# Interface edits in a minibinder against a polymerase/histidinol phosphatase domain protein

The target is a polymerase/histidinol phosphatase N-terminal domain-containing protein from the TACK group.

Target sequence: MLLKLDLHVHTVYSDGRGTIKEILNVAELKGLDGLAITDHDTLDGYFEAKSYNSRLLILPGYEIQTDIGHILVIGLEMLPPERGFMRYEDLIEWARRNGGFTILAHPAVGSVRLDRLMHRKPDAVEVLNASYPFSRYFLKKGLRVASMLSVPAVGGSDAHYPQCVGDAYTFLDVENPADWNPLKALKNRISGFDGRLSPLPARLRIGLGYIFSALL

Starting minibinder sequence: RNRLYIRFKRQLRRFKREKIRKYKNSDVKSKEEVEDALEDLFFDVYEFLTDLIERSGLSRRELRKLREALLEFFIDFAEEAKRILLRRLRRR

Backbone model:
């Protein structure tokens, strides 16, 4: 059975514009099976989402800025000891010790420190980010990074508006969803990604920011 | 600082005015054509920044000082372009 999860979603608890209720409603309307709430440096959106009796699979997550890029940490109901900014290797080692799943977010947005990534690999690379300004260049660069690291490629919306939730997603191939453990499935059952870039009016600010980050 | 931005302000305003004029005269007929026009704007921004990096004579430190002001300019520009293109679409 193939489950569709949006692994990269921002809410009003950080820099997104969507309330939890709006985001869950859009996720259901778009036919997602679940999502990870990945606000910057907080789990508050996840705990609110968990408090609603949604039929969606809701994964804990957050996005951490490191000295070589952003990392999504999924599956942990605790934050790292330092918030807002960590050394990359320290975050990866901390997440690994605690059993979290790590994703190198939007690798095409900046320079890629392949030497450091090879030394301490994330569990996956975000290749399709629905908020990218361009699909061809950014997708191609992400695929190259995932290939060189020999880790799975994933997709996520990076939604900052609720209507963008589910514009990109990751497939998990699970045998029995009733017995499904989300974190175990992420580690062993990633089976691809799909989606599209969000409509340009909804990603103007984020897309321009990514152009600037890629060049400056 | 803002002194570096002031040096490029006239160039930026001329660039924007020429593009806005084209959008005001555009024959967009669908949401897809609005998308195409905004994507072209993203390519224009990418090209402008590439030229700035390669041909301005500015150091990387000077370019980083310009980053925030340029980003704000281009966000405002893109929002105006969006408004114009969507208005053109609604008319026909």
């Amino acid at each position: 059975m193939l489950l569709k999860l949006d692994l990269h979603v921002h809410t009003v608890y950080s820099d997104g514009r969507g309330t939890i209720k709006e985001i869950l409603n859009v996720a259901e309307l778009k036919g997602l099976d679940g999502l990870a709430i990945t606000d910057h440096d907080t789990l508050d959106g996840y705990f609110e989402a968990k408090s609603y009796n949604s039929r969606l699979l809701i994964l804990p997550g957050y996005e951490i800025q490191t000295d070589i890029g952003h990392i999504l940490v999924i599956g942990l109901e605790m934050l790292p000891p330092e918030r807002g900014f960590m050394r990359y290797e320290d975050l990866i080692e901390w997440a690994r010790r605690n059993g979290g799943f790590t994703i190198l977010a939007h690798p095409a947005v900046g320079s890629v420190r392949l030497d450091r990534l090879m030394h301490r690999k994330p569990d996956a690379v975000e290749v399709l980010n629905a908020s990218y300004p361009f699909s061809r260049y950014f997708l191609k660069k992400g695929l190259r990074v995932a290939s060189m690291l020999s880790v799975p490629a994933v997709g996520g919306s990076d939604a900052h508006y609720p209507q963008c939730v589910g514009d990109a997603y990751t497939f998990l191939d699970v045998e029995n969803p009733a017995d499904w453990n989300p974190l175990k499935a992420l580690k062993n059952r990633i089976s691809g990604f799909d989606g599209r870039l969000s409509p340009l009016p909804a990603r103007l600010r984020i897309g321009l920011g990514y152009i600037f980050s890629a060049l400056l | 600082r803002n002194r570096l931005y002031i040096r490029f302000k006239r160039q930026l305003r001329r660039f924007k005015r020429e593009k806005i004029r084209k959008y005001k005269n555009s024959d967009v007929k669908s949401k897809e054509e609005v998308e195409d026009a905004l994507e072209d704007l993203f390519f224009d921004v990418y090209e402008f920044l590439t030229d700035l990096i390669e041909r301005s004579g500015l150091s990387r430190r000077e370019l980083r000082k310009l980053r925030e002001a340029l980003l704000e300019f281009f966000i405002d520009f893109a929002e105006e372009a969006k408004r114009i293109l969507l208005r053109r679409l609604r008319r026909r």

All structures and binding effects described here are computed predictions, with no laboratory measurement behind them.

## The core of the interface

The first mutant changes phenylalanine 42 to tryptophan in the binder's second helix, and predicted binding is reduced. Both rings lie against target Pro133, Phe134, Leu204, Gly207, Leu208 and Ile211, but tryptophan loses Leu200. The binder shifts, gaining a salt bridge to target Arg136 while its Glu35 leaves target Pro199 and Leu200. The larger ring may fit poorly in this context, so the starting sequence remains the working design.

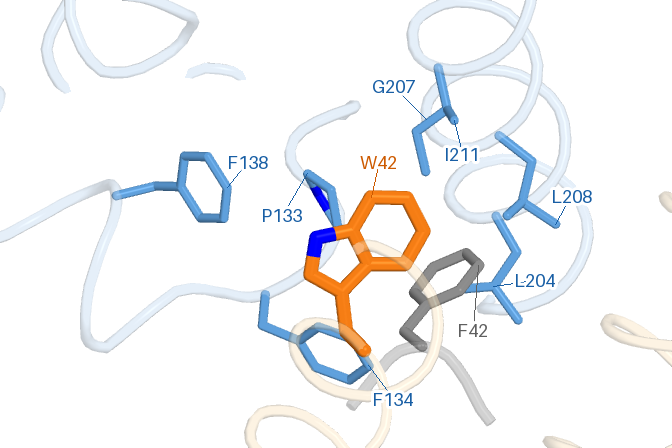
Phenylalanine 42 to tryptophan near target Pro133, Phe134 and Leu208, with the old side chain gray, the new one orange and target residues blue. These views use one predicted model apiece and draw its polar contacts as dashes; the text follows the consensus of the predictions, so the two can differ.

Changing phenylalanine 74 to arginine, in the third helix, is predicted to be severely damaging. The phenylalanine rests on target Phe212, whereas the mutant cannot be placed on the target with confidence. A charge is probably ill suited to this nonpolar surface.

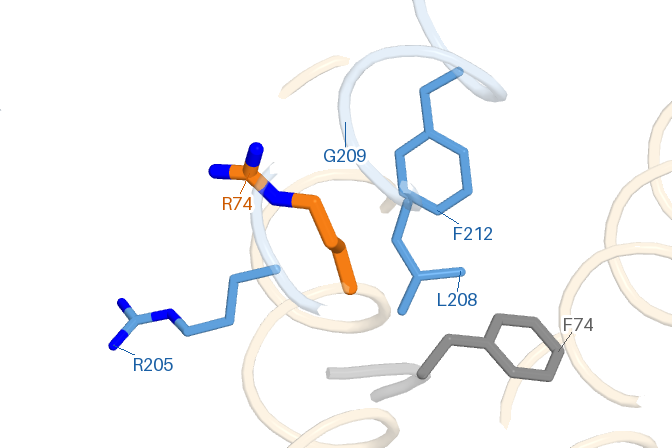
Phenylalanine 74 to arginine beside target Leu208 and Phe212.

For glutamate 79 to glutamine, also in the third helix, the predicted effect is negative. Glutamate only grazes target Leu204, and glutamine makes no consistent contact. Other binder residues lose target Pro199, Pro201 and Gly207, although the local contacts do not explain why.

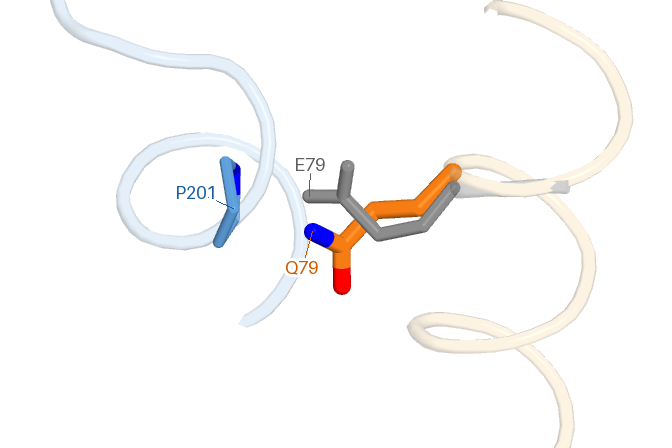
Glutamate 79 to glutamine near target Pro201, with the old binder overlaid on the new pose.

Predicted affinity falls sharply on changing leucine 71 to tyrosine. Tyrosine keeps leucine's contacts with target Leu208, Gly209 and Phe212, adds Arg205 and hydrogen-bonds to the Gly209 backbone. However, the binder moves, and its Glu35 detaches from target Pro199 and Leu200. The ring may be too bulky to sit so close to the target helix.

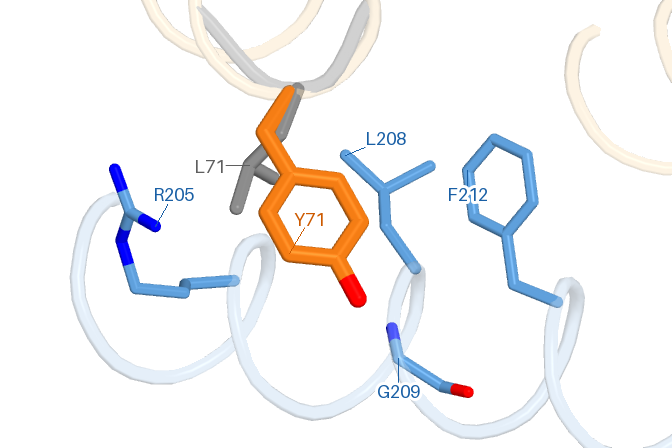
Leucine 71 to tyrosine against target Arg205, Leu208, Gly209 and Phe212, with the old binder overlaid on the new pose.

Changing alanine 78 to phenylalanine is expected to enhance affinity. Alanine touches only target Leu204, while the ring also reaches Phe134, plausibly filling space between these nonpolar side chains. The binder shifts, again giving up its Glu35 contacts, but its Asp36 forms a salt bridge with target Arg136 and its Leu38 meets target Phe134. This mutant becomes the working design.

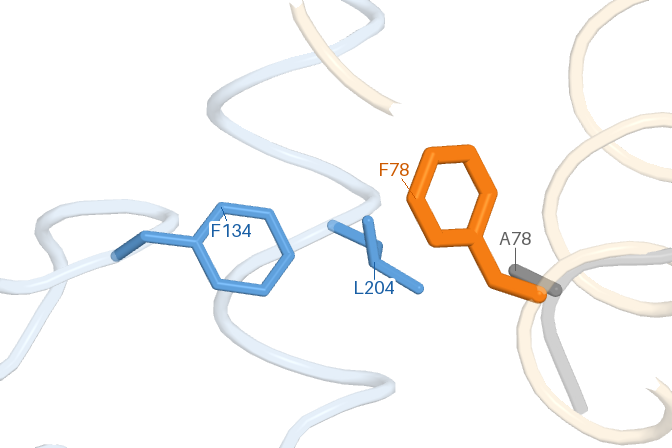
Alanine 78 to phenylalanine beside target Phe134 and Leu204, with the old binder overlaid on the new pose.

The next mutant combines phenylalanine 42 to tryptophan with glutamate 79 to leucine, and predicted binding is improved. In the shifted pose, Phe42 touches target Pro133, Phe134, Gly207 and Ile211; tryptophan extends this to Leu204 and Leu208. Leu79 keeps glutamate's contact with target Pro201 and adds Leu200. Broader nonpolar packing may outweigh lost contacts with target Arg136 and Leu215, but neither edit can be credited alone. Both join Phe78 in the working design.

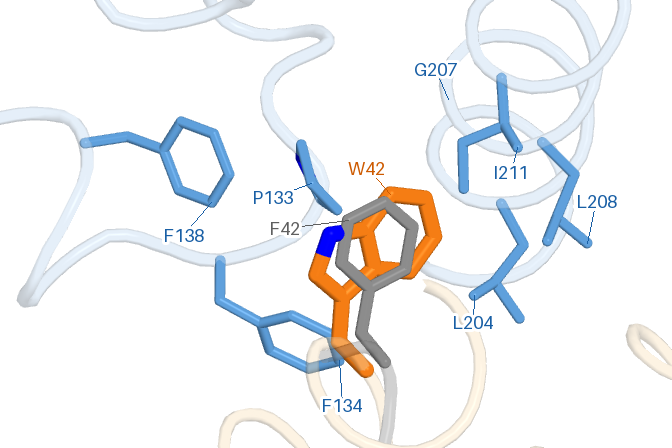
Phenylalanine 42 to tryptophan among target Pro133, Phe134, Leu204, Leu208 and Ile211.

## The patch around target Tyr137

Pairing phenylalanine 43 to leucine with leucine 79 to lysine is expected to reduce affinity greatly. Binder Phe43 lies against target Tyr137 and Phe138, whereas leucine holds no stable contact. Lys79 retains target Pro201 but loses Leu200. Either the missing aromatic packing or the charge beside a nonpolar patch could be responsible.

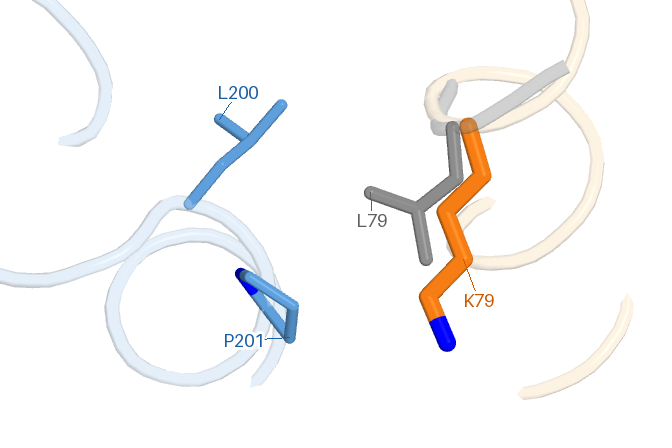
Leucine 79 to lysine near target Leu200 and Pro201.

Changing glutamate 39 to tryptophan, in the second helix, is predicted to be damaging. Glutamate touches target Phe134 and hydrogen-bonds to the Tyr137 backbone. Tryptophan trades that bond for packing with Tyr137 and Phe138, and binder Phe43 loses both of those rings. The new side chain seems to displace a neighbor from a surface that is already covered.

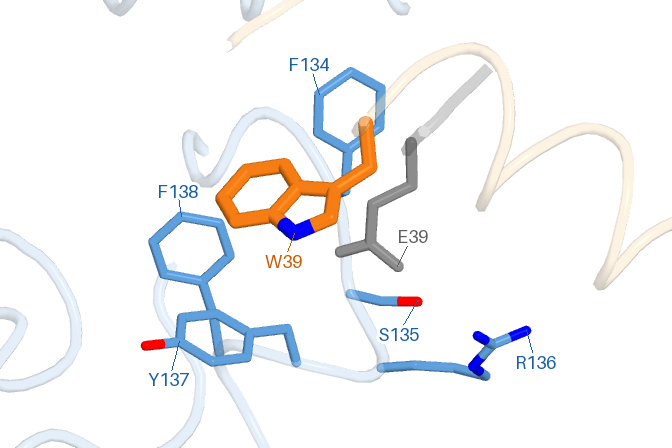
Glutamate 39 to tryptophan beside target Phe134, Tyr137 and Phe138.

With glutamate 39 to phenylalanine and isoleucine 53 to threonine together, predicted affinity falls. Phe39 contacts target Phe134 and Tyr137 without the backbone hydrogen bond, and binder Phe43 loses target Phe138. At position 53, packing against target Leu215 gives way to a marginal contact with Leu216. The result resembles that of Trp39, although the smaller, more polar threonine may contribute.

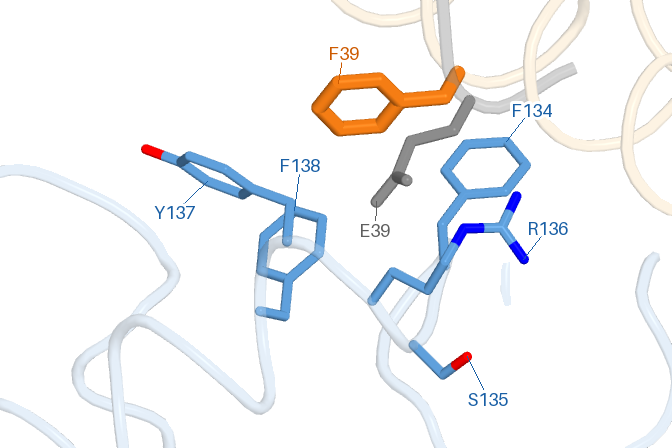
Glutamate 39 to phenylalanine beside target Phe134, Tyr137 and Phe138.

## Along the target's C-terminal helix

Changing glutamate 72 to aspartate, in the third helix, is predicted to be tolerated. Both acids form a salt bridge with target Arg205, so side-chain length appears to matter little. The working design keeps glutamate.

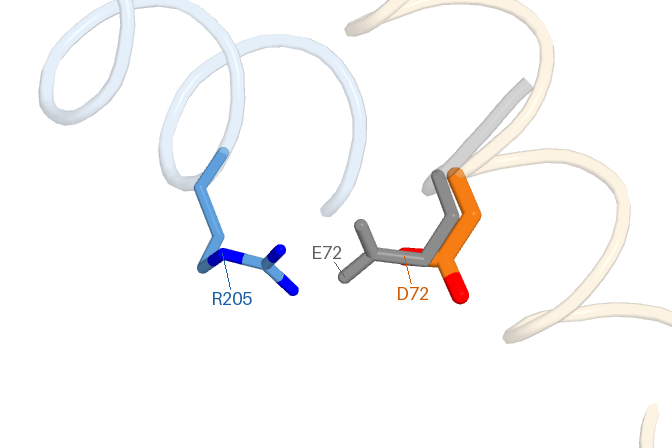
Glutamate 72 to aspartate opposite target Arg205.

Predicted binding is essentially unchanged by leucine 49 to valine in the second helix. The smaller residue still reaches target Phe212, and binder Phe74 now touches that ring too, perhaps compensating for the lost bulk. The edit is not carried forward.

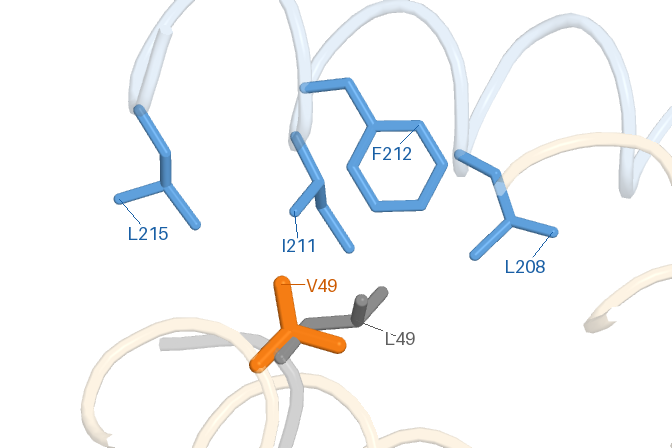
Leucine 49 to valine near target Leu208, Ile211, Phe212 and Leu215.

For tryptophan 42 to aspartate, the predicted effect is strongly negative. Aspartate touches target Pro133, hydrogen-bonds to the Phe134 backbone and forms a salt bridge with Arg203, but abandons Leu204, Gly207, Leu208 and Ile211. Binder Leu38 and Glu39 also lose their hold on target Phe134. The new polar bonds apparently cannot replace a ring in this hydrophobic site.

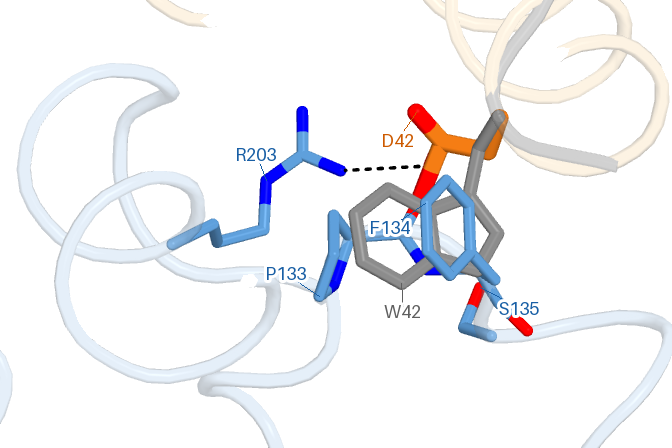
Tryptophan 42 to aspartate near target Pro133, Phe134 and Arg203, with the old binder overlaid on the new pose.

Changing arginine 64 to glutamine leaves predicted affinity about level. Both residues merely brush Leu216, the target's last residue, suggesting that this third-helix position contributes little.

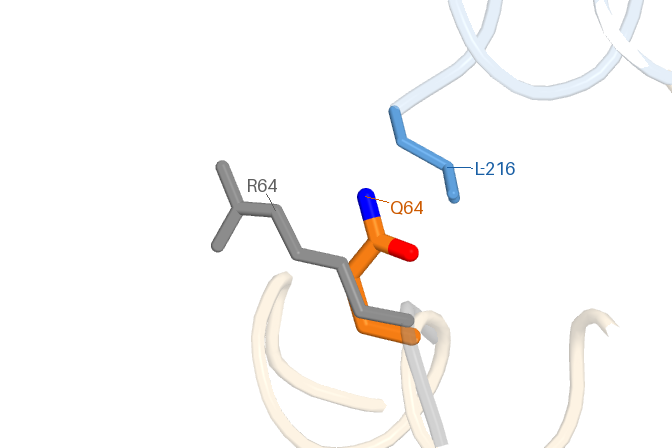
Arginine 64 to glutamine near target Leu216.

Combining arginine 60 to glutamine with arginine 64 to glutamine is also predicted to be tolerated. Gln60 preserves arginine's packing against target Leu216 and adds a backbone hydrogen bond, while Gln64 makes fuller contact with the same residue. Such contacts at an exposed chain end may be worth little, and the working design retains both arginines.

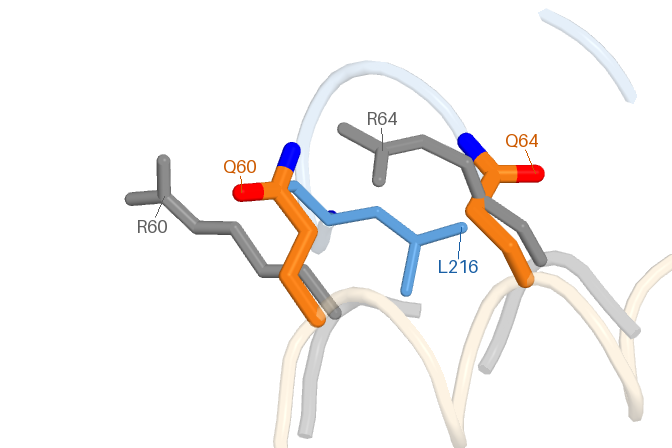
Arginine 60 to glutamine and arginine 64 to glutamine around target Leu216.

The predicted effect of leucine 79 to isoleucine is neutral. Isoleucine loses target Leu200 and scarcely reaches Pro201, and the salt bridge from binder Glu72 to target Arg205 disappears. These contacts therefore seem dispensable, which casts some suspicion on the loss of Phe43 in the earlier Leu43/Lys79 mutant. Leucine stays.

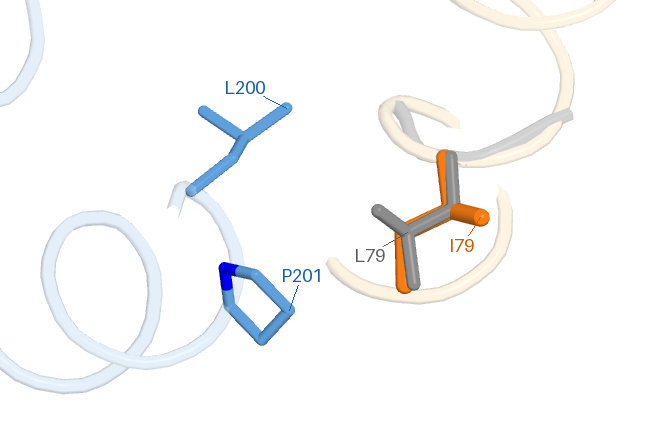
Leucine 79 to isoleucine near target Leu200 and Pro201.

## Around target Phe134

Changing glutamate 39 to alanine together with phenylalanine 78 to valine is predicted to be highly damaging. Ala39 still touches target Phe134 but cannot hydrogen-bond to the Tyr137 backbone. Val78 keeps target Leu204 and loses Phe134, while binder Trp42 and Phe74 lose target Ile211 and Leu208, respectively. Both edits may contribute, and neither is kept.

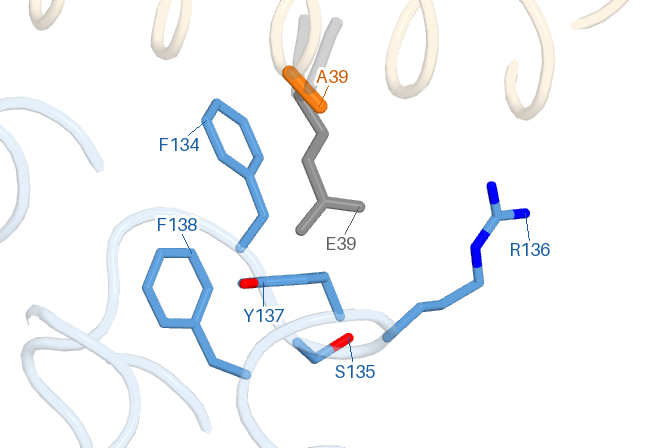
Glutamate 39 to alanine beside target Phe134, Arg136 and Tyr137.

## The interface as a whole

The best design carries phenylalanine 42 to tryptophan, alanine 78 to phenylalanine and glutamate 79 to leucine. Its interface is modelled with confidence, and its predicted binding is improved over the starting sequence.

Final sequence: RNRLYIRFKRQLRRFKREKIRKYKNSDVKSKEEVEDALEDLWFDVYEFLTDLIERSGLSRRELRKLREALLEFFIDFFLEAKRILLRRLRRR

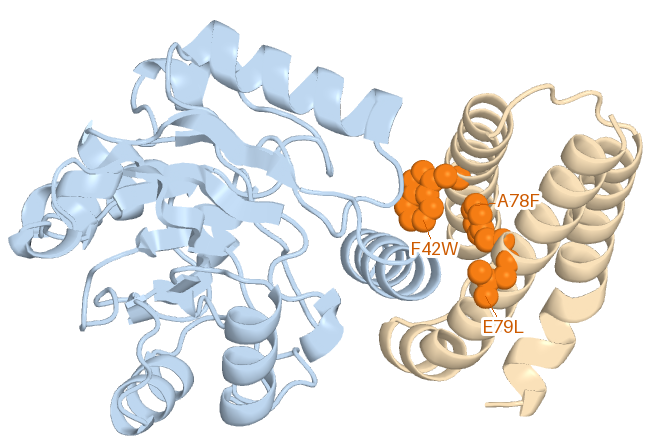
The final complex, with the target pale blue, the binder pale orange and side chains that differ from the start as orange spheres.

The predictions favor a binder that covers the nonpolar surface running from target Phe134 through Leu204 and Leu208 to Phe212. Aromatic residues suit binder position 78, spanning target Phe134 and Leu204, and position 42, where tryptophan is favored only in the company of Phe78 and Leu79. They also favor keeping binder Phe74 and Leu71 against the target helix, and probably Phe43 against target Tyr137 and Phe138. Glutamate is preferred at binder position 39, where every replacement tried removes the hydrogen bond to the target backbone.

There is more latitude elsewhere in the binder: leucine or valine at 49, leucine or isoleucine at 79, either acid at 72, and arginine or glutamine at 60 and 64. The predictions disfavor aspartate at 42, arginine at 74 and bulky rings at 39 or 71, even when a substitution brings new contacts of its own.